The target is a peptidyl-prolyl cis-trans isomerase from Pseudomonadota.

Target sequence: MKELPVDQGTRVTLHFALKFSDGEVIDSTFEKEPATLEIGDDNLPENFEAYLMGMKAGDRNSYEVPPEKAFGQHNPNNVQTFKRSEFSADMVLEKGVMISFADARQSELPGVVSRVEGDQVEVDFNHPLAGRTLTFEVEIIDVEPVGQSH

Starting nanobody, numbered sequentially along the chain: EVQLVESGGGLVQPGGSLRLSCAASGRVLIIVRMAWYRQAPGKGRELVAGISLLGARKYADSVKGRFTISRDNAKNTLYLQMNSLRPEDTAVYYCAAVTYDDRSGLGFEEEDFAYWGQGTLVTVSS

Backbone model:
């Protein structure tokens, strides 16, 4: 029986989970149906996809994903401080609240309040998981070539 | 406390395209799953497409190959690109979401979602 490894041009059926470093589950397929995706079709971020390369049906691995391979390093230049007066008076501003800022009239840029101190409001425009080391668990169920029948 | 606001609906001819958007606001740190549902007149609400945090996607059979779900993590916005539209795609389209803190399941069933938008009407008619 031919055992096909995960590679470019393969369709992969897998279970995966994403966890914080303390083991708390962020997202998981293990309690539900496995996912099916094609390598190189942008279903998984490229760095997560790289962990799958070479795995075969029946393989199960757990990877510790550093921030640069996950959702990025936390960039302090993406943290800005505003005065409370720059927000509407009825807006609730506390740590964890997401707010949107209009840029040059074209789109809104979301940020998350990271600190409120007096009349200063610190807003973090990084991805919420930036700077975090995460655990990526994978179980490969099936690997098949793409572009055949079906 | 997440608010979802859909936009981009409208009237379009068969074979046409529309792009729906759903903007999330409020206390939104980590949205683990988002989806588009739709409800045609006199029918139940049904899943159109769903997307997970890592980009795993699920589509209703009736829209596979025609619709593409995506999300912009930087803007925390959900999109639905609808191509090759048909009269049977006429419906109110709803955005749905669940956060890490509010999740009780890890699927794309209606009961897995804690937050729902008001809907945007898509009419496919000549």
């Amino acid at each position: 029986m031919k055992e096909l490894p995960v590679d470019q041009g393969t369709r992969v059926t897998l279970h995966f989970a994403l966890k914080f470093s303390d083991g708390e589950v962020i997202d998981s397929t293990f309690e539900k149906e496995p996912a099916t995706l094609e390598i190189g079709d942008d279903n998984l971020p490229e760095n997560f996809e790289a962990y799958l390369m070479g795995m075969k049906a029946g393989d199960r691995n757990s990877y510790e994903v550093p921030p640069e391979k996950a959702f990025g390093q936390h960039n302090p230049n993406n943290v800005q401080t505003f005065k409370r007066s720059e927000f509407s008076a009825d807006m609730v501003l506390e740590k964890g609240v997401m707010i949107s800022f209009a840029d040059a009239r074209q789109s809104e840029l979301p940020g998350v309040v990271s600190r409120v101190e007096g009349d200063q409001v610190e807003v973090d425009f990084n991805h919420p998981l930036a700077g975090r080391t995460l655990t990526f668990e994978v179980e490969i169920i099936d690997v098949e070539p793409v572009g055949q029948s079906h | 406390e997440v608010q979802l606001v859909e936009s981009g609906g409208g009237l379009v001819q068969p074979g046409g395209s529309l792009r729906l958007s759903c903007a999330a606001s409020g206390r939104v740190l980590i949205i683990v799953r988002m989806a588009w549902y739709r409800q045609a007149p006199g029918k139940g609400r049904e899943l159109v497409a769903g997307i997970s945090l890592l980009g795993a996607r699920k589509y209703a059979d009736s829209v596979k190959g025609r619709f593409t779900i995506s999300r912009d993590n930087a803007k925390n916005t959900l999109y639905l690109q609808m191509n090759s539209l048909r009269p049977e795609d006429t419906a109110v389209y709803y955005c749905a979401a669940v956060t890490y803190d509010d999740r009780s399941g890890l699927g794309f069933e209606e009961e897995d979602f804690a937050y729902w938008g008001q809907g945007t009407l898509v009419t496919v008619s000549s």

All structures and binding effects here are model predictions, and experiments might show something different.

## Design 1: S52R

The predicted effect of S52R, relative to the starting nanobody, was to improve binding. In CDR2, serine had only grazed the target's D27. Arginine formed a salt bridge with that aspartate and lay against target F16 and T29, which apparently outweighed the loss of hydrogen bonds from binder R57 and K75. This design became the running best.

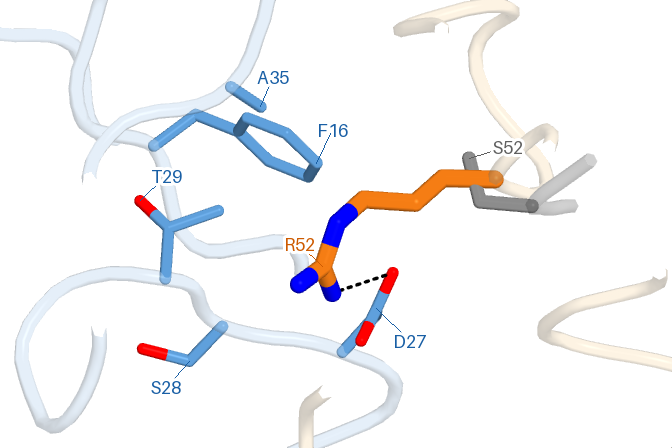
S52R, with the old side chain in gray, the new one in orange, and target F16, D27, S28, T29 and A35 in blue. Only one of the repeated predictions is pictured each time, with dashes for its possible hydrogen bonds; the text goes by what most predictions agree on, which may be fewer bonds.

## Design 2: G107N

Swapped into the running best, G107N did not appreciably alter computed binding. The CDR3 glycine had scarcely reached target K32, whereas asparagine rested against it and hydrogen-bonded to neighboring E33. Such polar contacts may only repay the cost of displacing water. Glycine was retained.

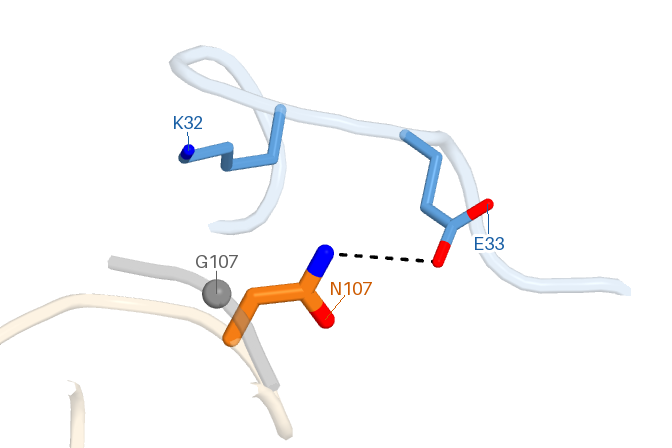
G107N beside target K32 and E33.

## Design 3: G26V/L54F

G26V/L54F rendered the binder less potent in the prediction. In CDR1, valine gave up the backbone hydrogen bond between G26 and target M98, and the adjacent binder R27 lost its salt bridge to target E94. In CDR2, phenylalanine kept leucine's contacts in the hydrophobic pocket of target F16, L18, F48 and F136, adding L44 and P45. Either a disturbed CDR1 or a crowded pocket could explain the decline, and neither mutation was kept.

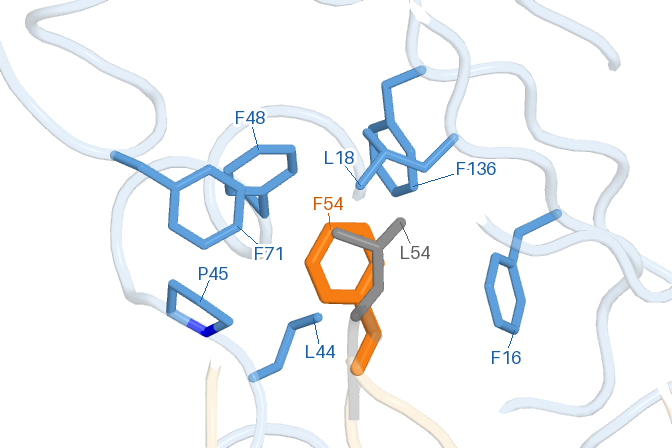
L54F among target F16, L18, L44, P45, F48, F71 and F136.

## Design 4: L53Y/L54F

Introduced together, L53Y/L54F was a setback for modelled binding. Tyrosine preserved the contact of L53 with target F71 and added packing and a hydrogen bond with target H127, while F54 again touched more of the pocket. Binder L29 lost contact with target V112. Phenylalanine may fit the pocket less comfortably than leucine, although L54F was never tested alone. The pair was dropped.

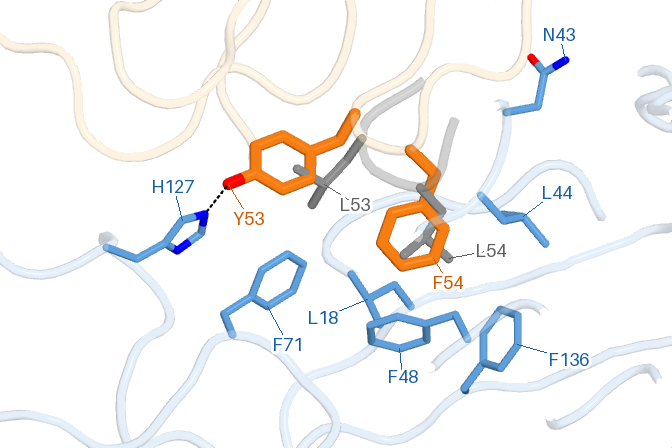
L53Y/L54F with target residues including L18, F48, F71, H127 and F136.

## Design 5: L106F

Relative to the running best, L106F improved predicted binding. The CDR3 leucine had rested on target S28 and E31, and the ring extended that footprint to V25 and D27. A broad, flat side chain probably covered this strand and its flanking loops better. The mutation was carried forward alongside S52R.

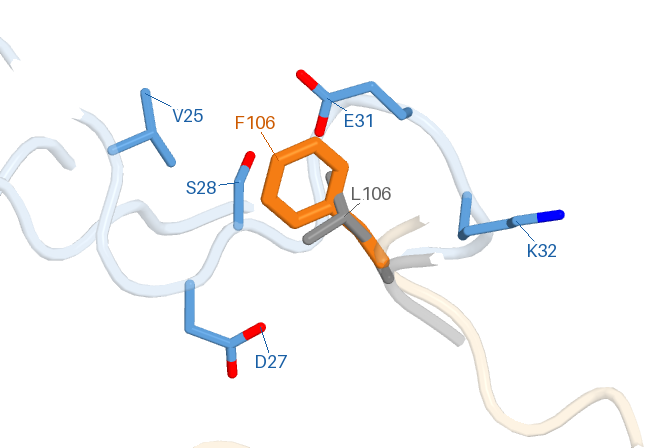
L106F against target V25, D27, S28, E31 and K32.

## Design 6: S104T

Placed in the running best, S104T left expected binding essentially unchanged. Neither serine nor threonine at this CDR3 position made a lasting contact with the target, so the extra methyl group presumably had nothing to engage. The running best stayed as it was.

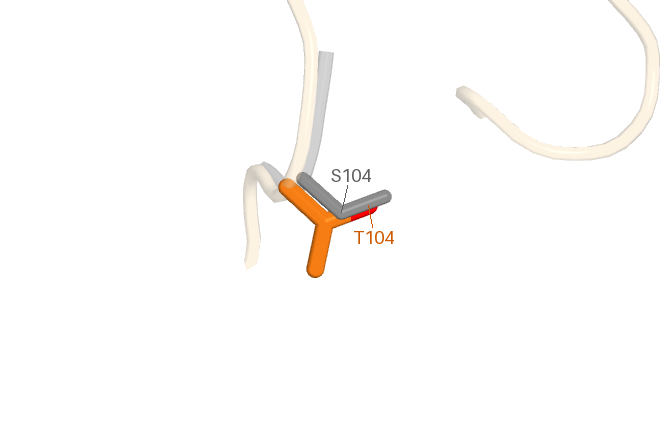
S104T, with no target residue near enough to be drawn.

## Design 7: R52Y

R52Y made the nanobody a weaker binder in the model. Arginine had held target D27 in a salt bridge and donated a hydrogen bond to the S28 backbone. Tyrosine lay against target F16, D27, T29 and A35 but supplied neither polar interaction. New contacts elsewhere in CDR2 seemingly could not compensate, and arginine stayed.

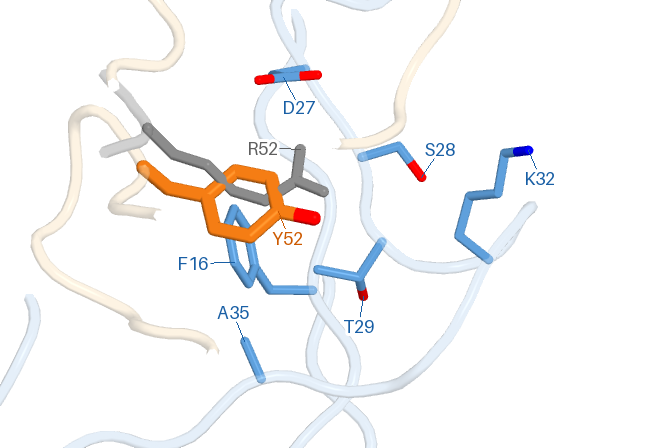
R52Y near target F16, D27, S28, T29 and A35.

## Design 8: R52S

The reversion R52S was a large setback for predicted binding. Serine merely brushed target F16 and D27, surrendering the salt bridge, the hydrogen bond to S28 and the contact with T29. Its steeper fall compared with tyrosine suggested that both reach and positive charge mattered here. R52 was retained.

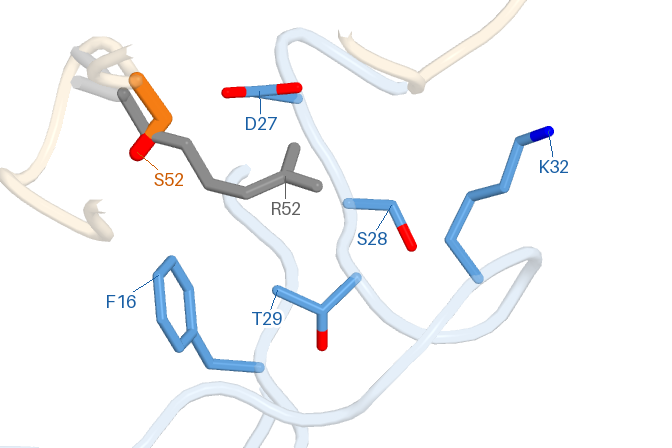
R52S near target F16, D27, S28, T29 and K32.

## Design 9: R52Y/Y100D

What R52Y/Y100D did to computed binding was reduce it sharply. Tyrosine at 52 again lacked the salt bridge to target D27. In CDR3, Y100 had covered target F20, V25 and I26, a nonpolar patch that aspartate hardly reached. Since R52Y alone had cost less, the further loss probably came from replacing that ring with a short, charged group. Both mutations were discarded.

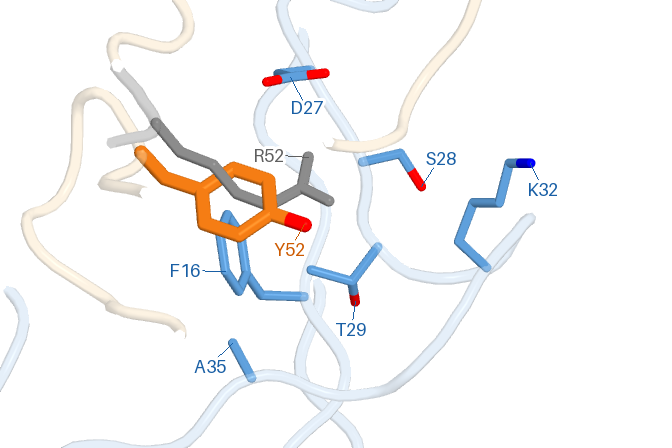
R52Y in the double mutant, with target F16, D27, S28, T29 and A35.

## Design 10: I30M/G55L

Swapped into the running best, I30M/G55L made little difference to predicted binding. Methionine in CDR1 leaned on target L129 as isoleucine had. In CDR2, leucine reached target P45, where glycine had only skimmed N43. Binder V28 gained a hydrogen bond to the target backbone while R27 lost one, so gains and losses may have cancelled. The pair was not adopted.

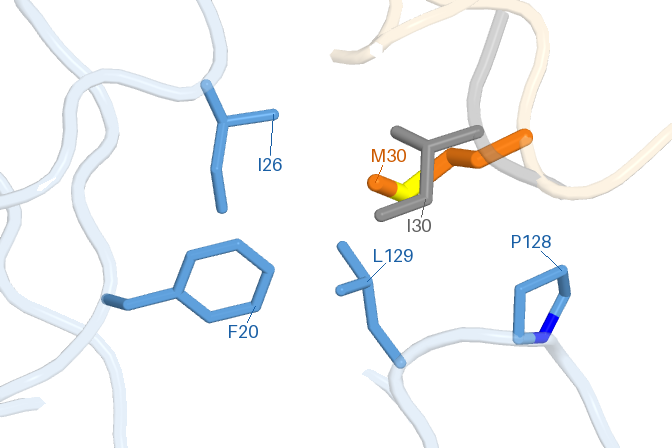
I30M with target F20, I26, P128 and L129.

## Design 11: L29G/S104T

L29G/S104T rendered the binder more potent in the model. Position 29 in CDR1 stayed at the fringe of target P128, and position 104 still had no stable partner, but binder I30 now settled against P128. Because S104T alone had been neutral, L29G was the likelier cause. The contacts explain little, though glycine may have let the loop relax. Both mutations entered the running best.

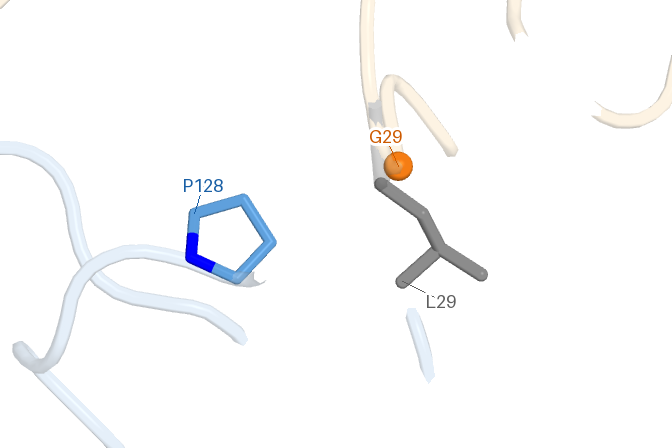
L29G beside target P128.

## Design 12: F106L

Introduced into this binder, F106L was a step backward for expected binding. Phenylalanine had spread over target V25, D27, S28 and E31, whereas leucine made only glancing contacts in that region. This mirrored the forward mutation and supported the value of a broad ring, so F106 remained.

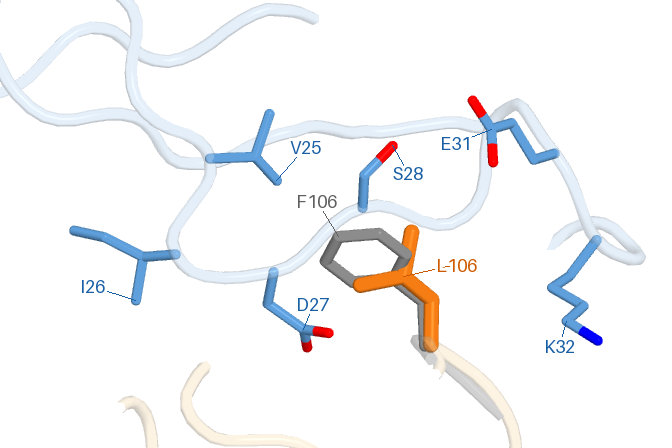
F106L beside target V25, I26, D27, S28, E31 and K32.

## Design 13: G55R

Relative to the running best, G55R did essentially nothing to predicted binding. Unlike glycine, arginine formed a salt bridge with target D42, hydrogen-bonded to the D42 and L44 backbones and rested on P45. The cost of desolvating and ordering a long side chain may have consumed the benefit. The mutation was not kept.

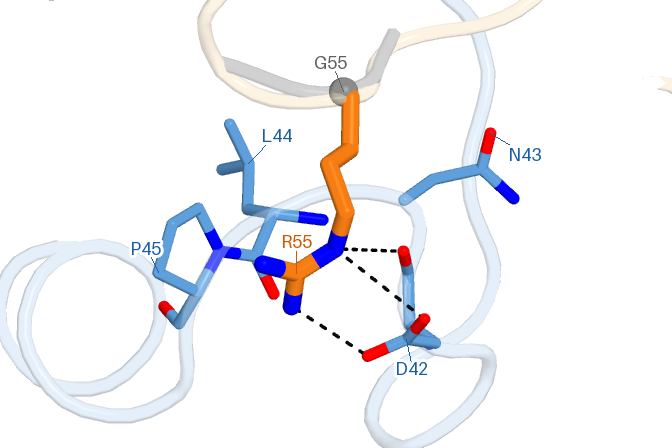
G55R with target D42, N43, L44 and P45.

## Design 14: Y100F

Placed in the running best, Y100F did not noticeably change modelled binding. Phenylalanine kept the packing against target F20, E24 and I26 but lost the hydrogen bond to E24. The ring therefore seemed to matter more than the hydroxyl. Tyrosine stayed in place.

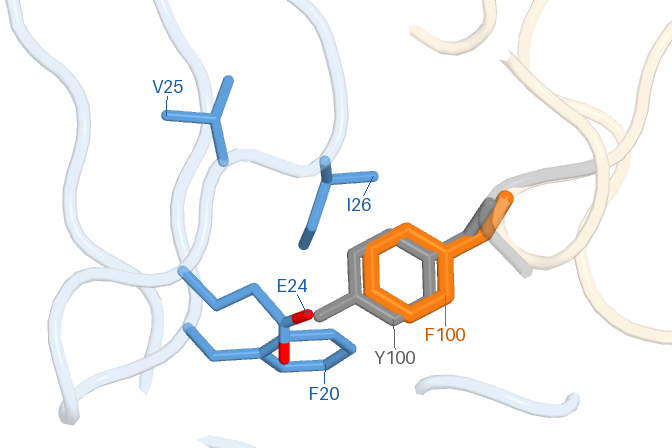
Y100F against target F20, E24, V25 and I26.

## Design 15: V32D/G107Y

V32D/G107Y left the binder far less potent by prediction. In CDR1, a valine resting on target I26 became a carboxylate close to the like-charged D27. Binder R33 lost its salt bridge to D27, and R52 lost its hold on target S28 and T29. Tyrosine at 107 added packing on target K32 and hydrogen bonds to the T29 and K32 backbones. Charge repulsion was a plausible cause, though neither mutation was tested alone. Both were rejected.

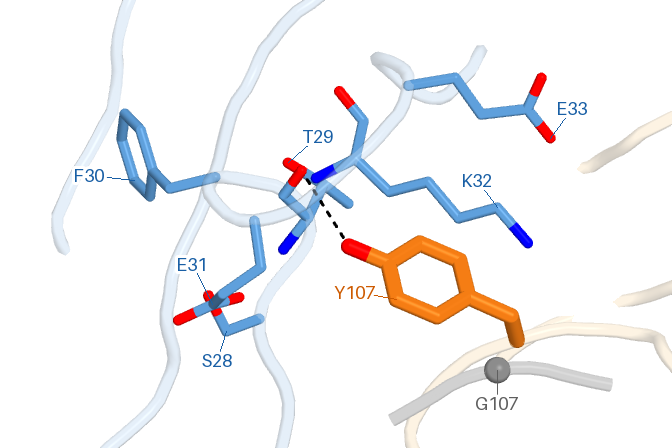
G107Y along target S28, T29, F30, E31, K32 and E33.

## Design 16: I30F/Y100V

Introduced together, I30F/Y100V was a setback for computed binding. Phenylalanine at 30 kept contact with target L129 but not P128. Valine at 100 lost target F20 and only grazed E24 and I26. The result fitted a need for a ring at 100, although I30F may have contributed. Neither mutation was carried forward.

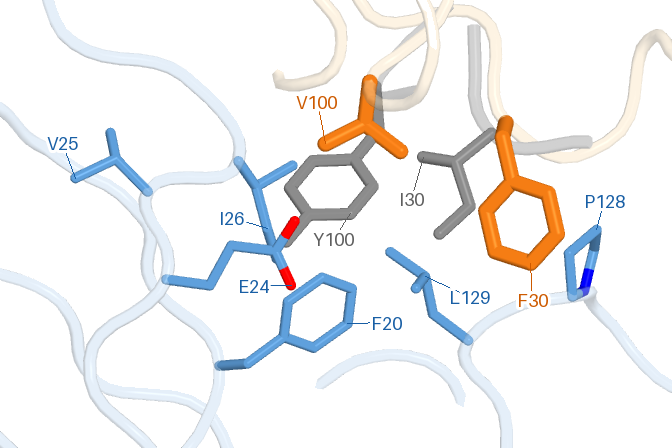
I30F/Y100V with target F20, E24, V25, I26, P128 and L129.

## Design 17: G55R/R57G

The effect of G55R/R57G on predicted binding was negligible. R55 again paired with target D42. Glycine at 57 kept a backbone hydrogen bond to target N43 but gave up arginine's side-chain contacts there. As G55R alone had also been neutral, the R57 side chain appeared dispensable in this setting. The running best was unchanged.

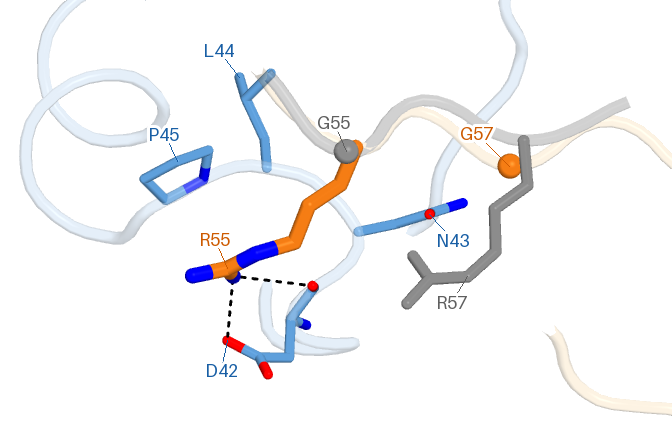
G55R/R57G beside target D42, N43, L44 and P45.

## The best design and what the target favors

The best design overall carried L29G/S52R/S104T/L106F. It was predicted to bind far better than the starting nanobody, with a confidently modelled interface.

Final sequence: EVQLVESGGGLVQPGGSLRLSCAASGRVGIIVRMAWYRQAPGKGRELVAGIRLLGARKYADSVKGRFTISRDNAKNTLYLQMNSLRPEDTAVYYCAAVTYDDRTGFGFEEEDFAYWGQGTLVTVSS

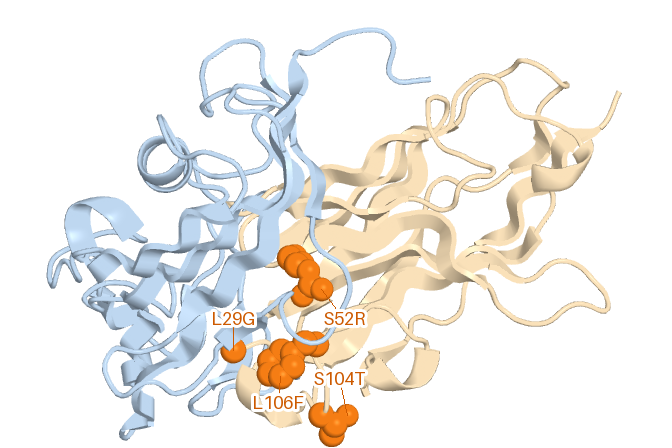
The whole complex, with the target in pale blue, the binder in pale orange and the side chains that differ from the start as orange spheres.

The predictions favor a binder that meets target D27 with positive charge and surrounds it with nonpolar packing. On the binder, that means arginine at 52 alongside R33, phenylalanine at 106 over the same strand, and tyrosine or phenylalanine at 100 against target F20 and I26. They also favor keeping binder L54 in the hydrophobic pocket, V32 on target I26 and G26 paired with the target's M98 backbone, though these preferences rest on double mutants. Glycine appears preferable to leucine at binder position 29.

The predictions argue against removing the binder's charge at 52 or shrinking its rings at 100 and 106, and more tentatively against an acid at 32 or phenylalanine at 54. Extra contacts from binder positions 55 and 107 brought no computed gain, even when they included a salt bridge.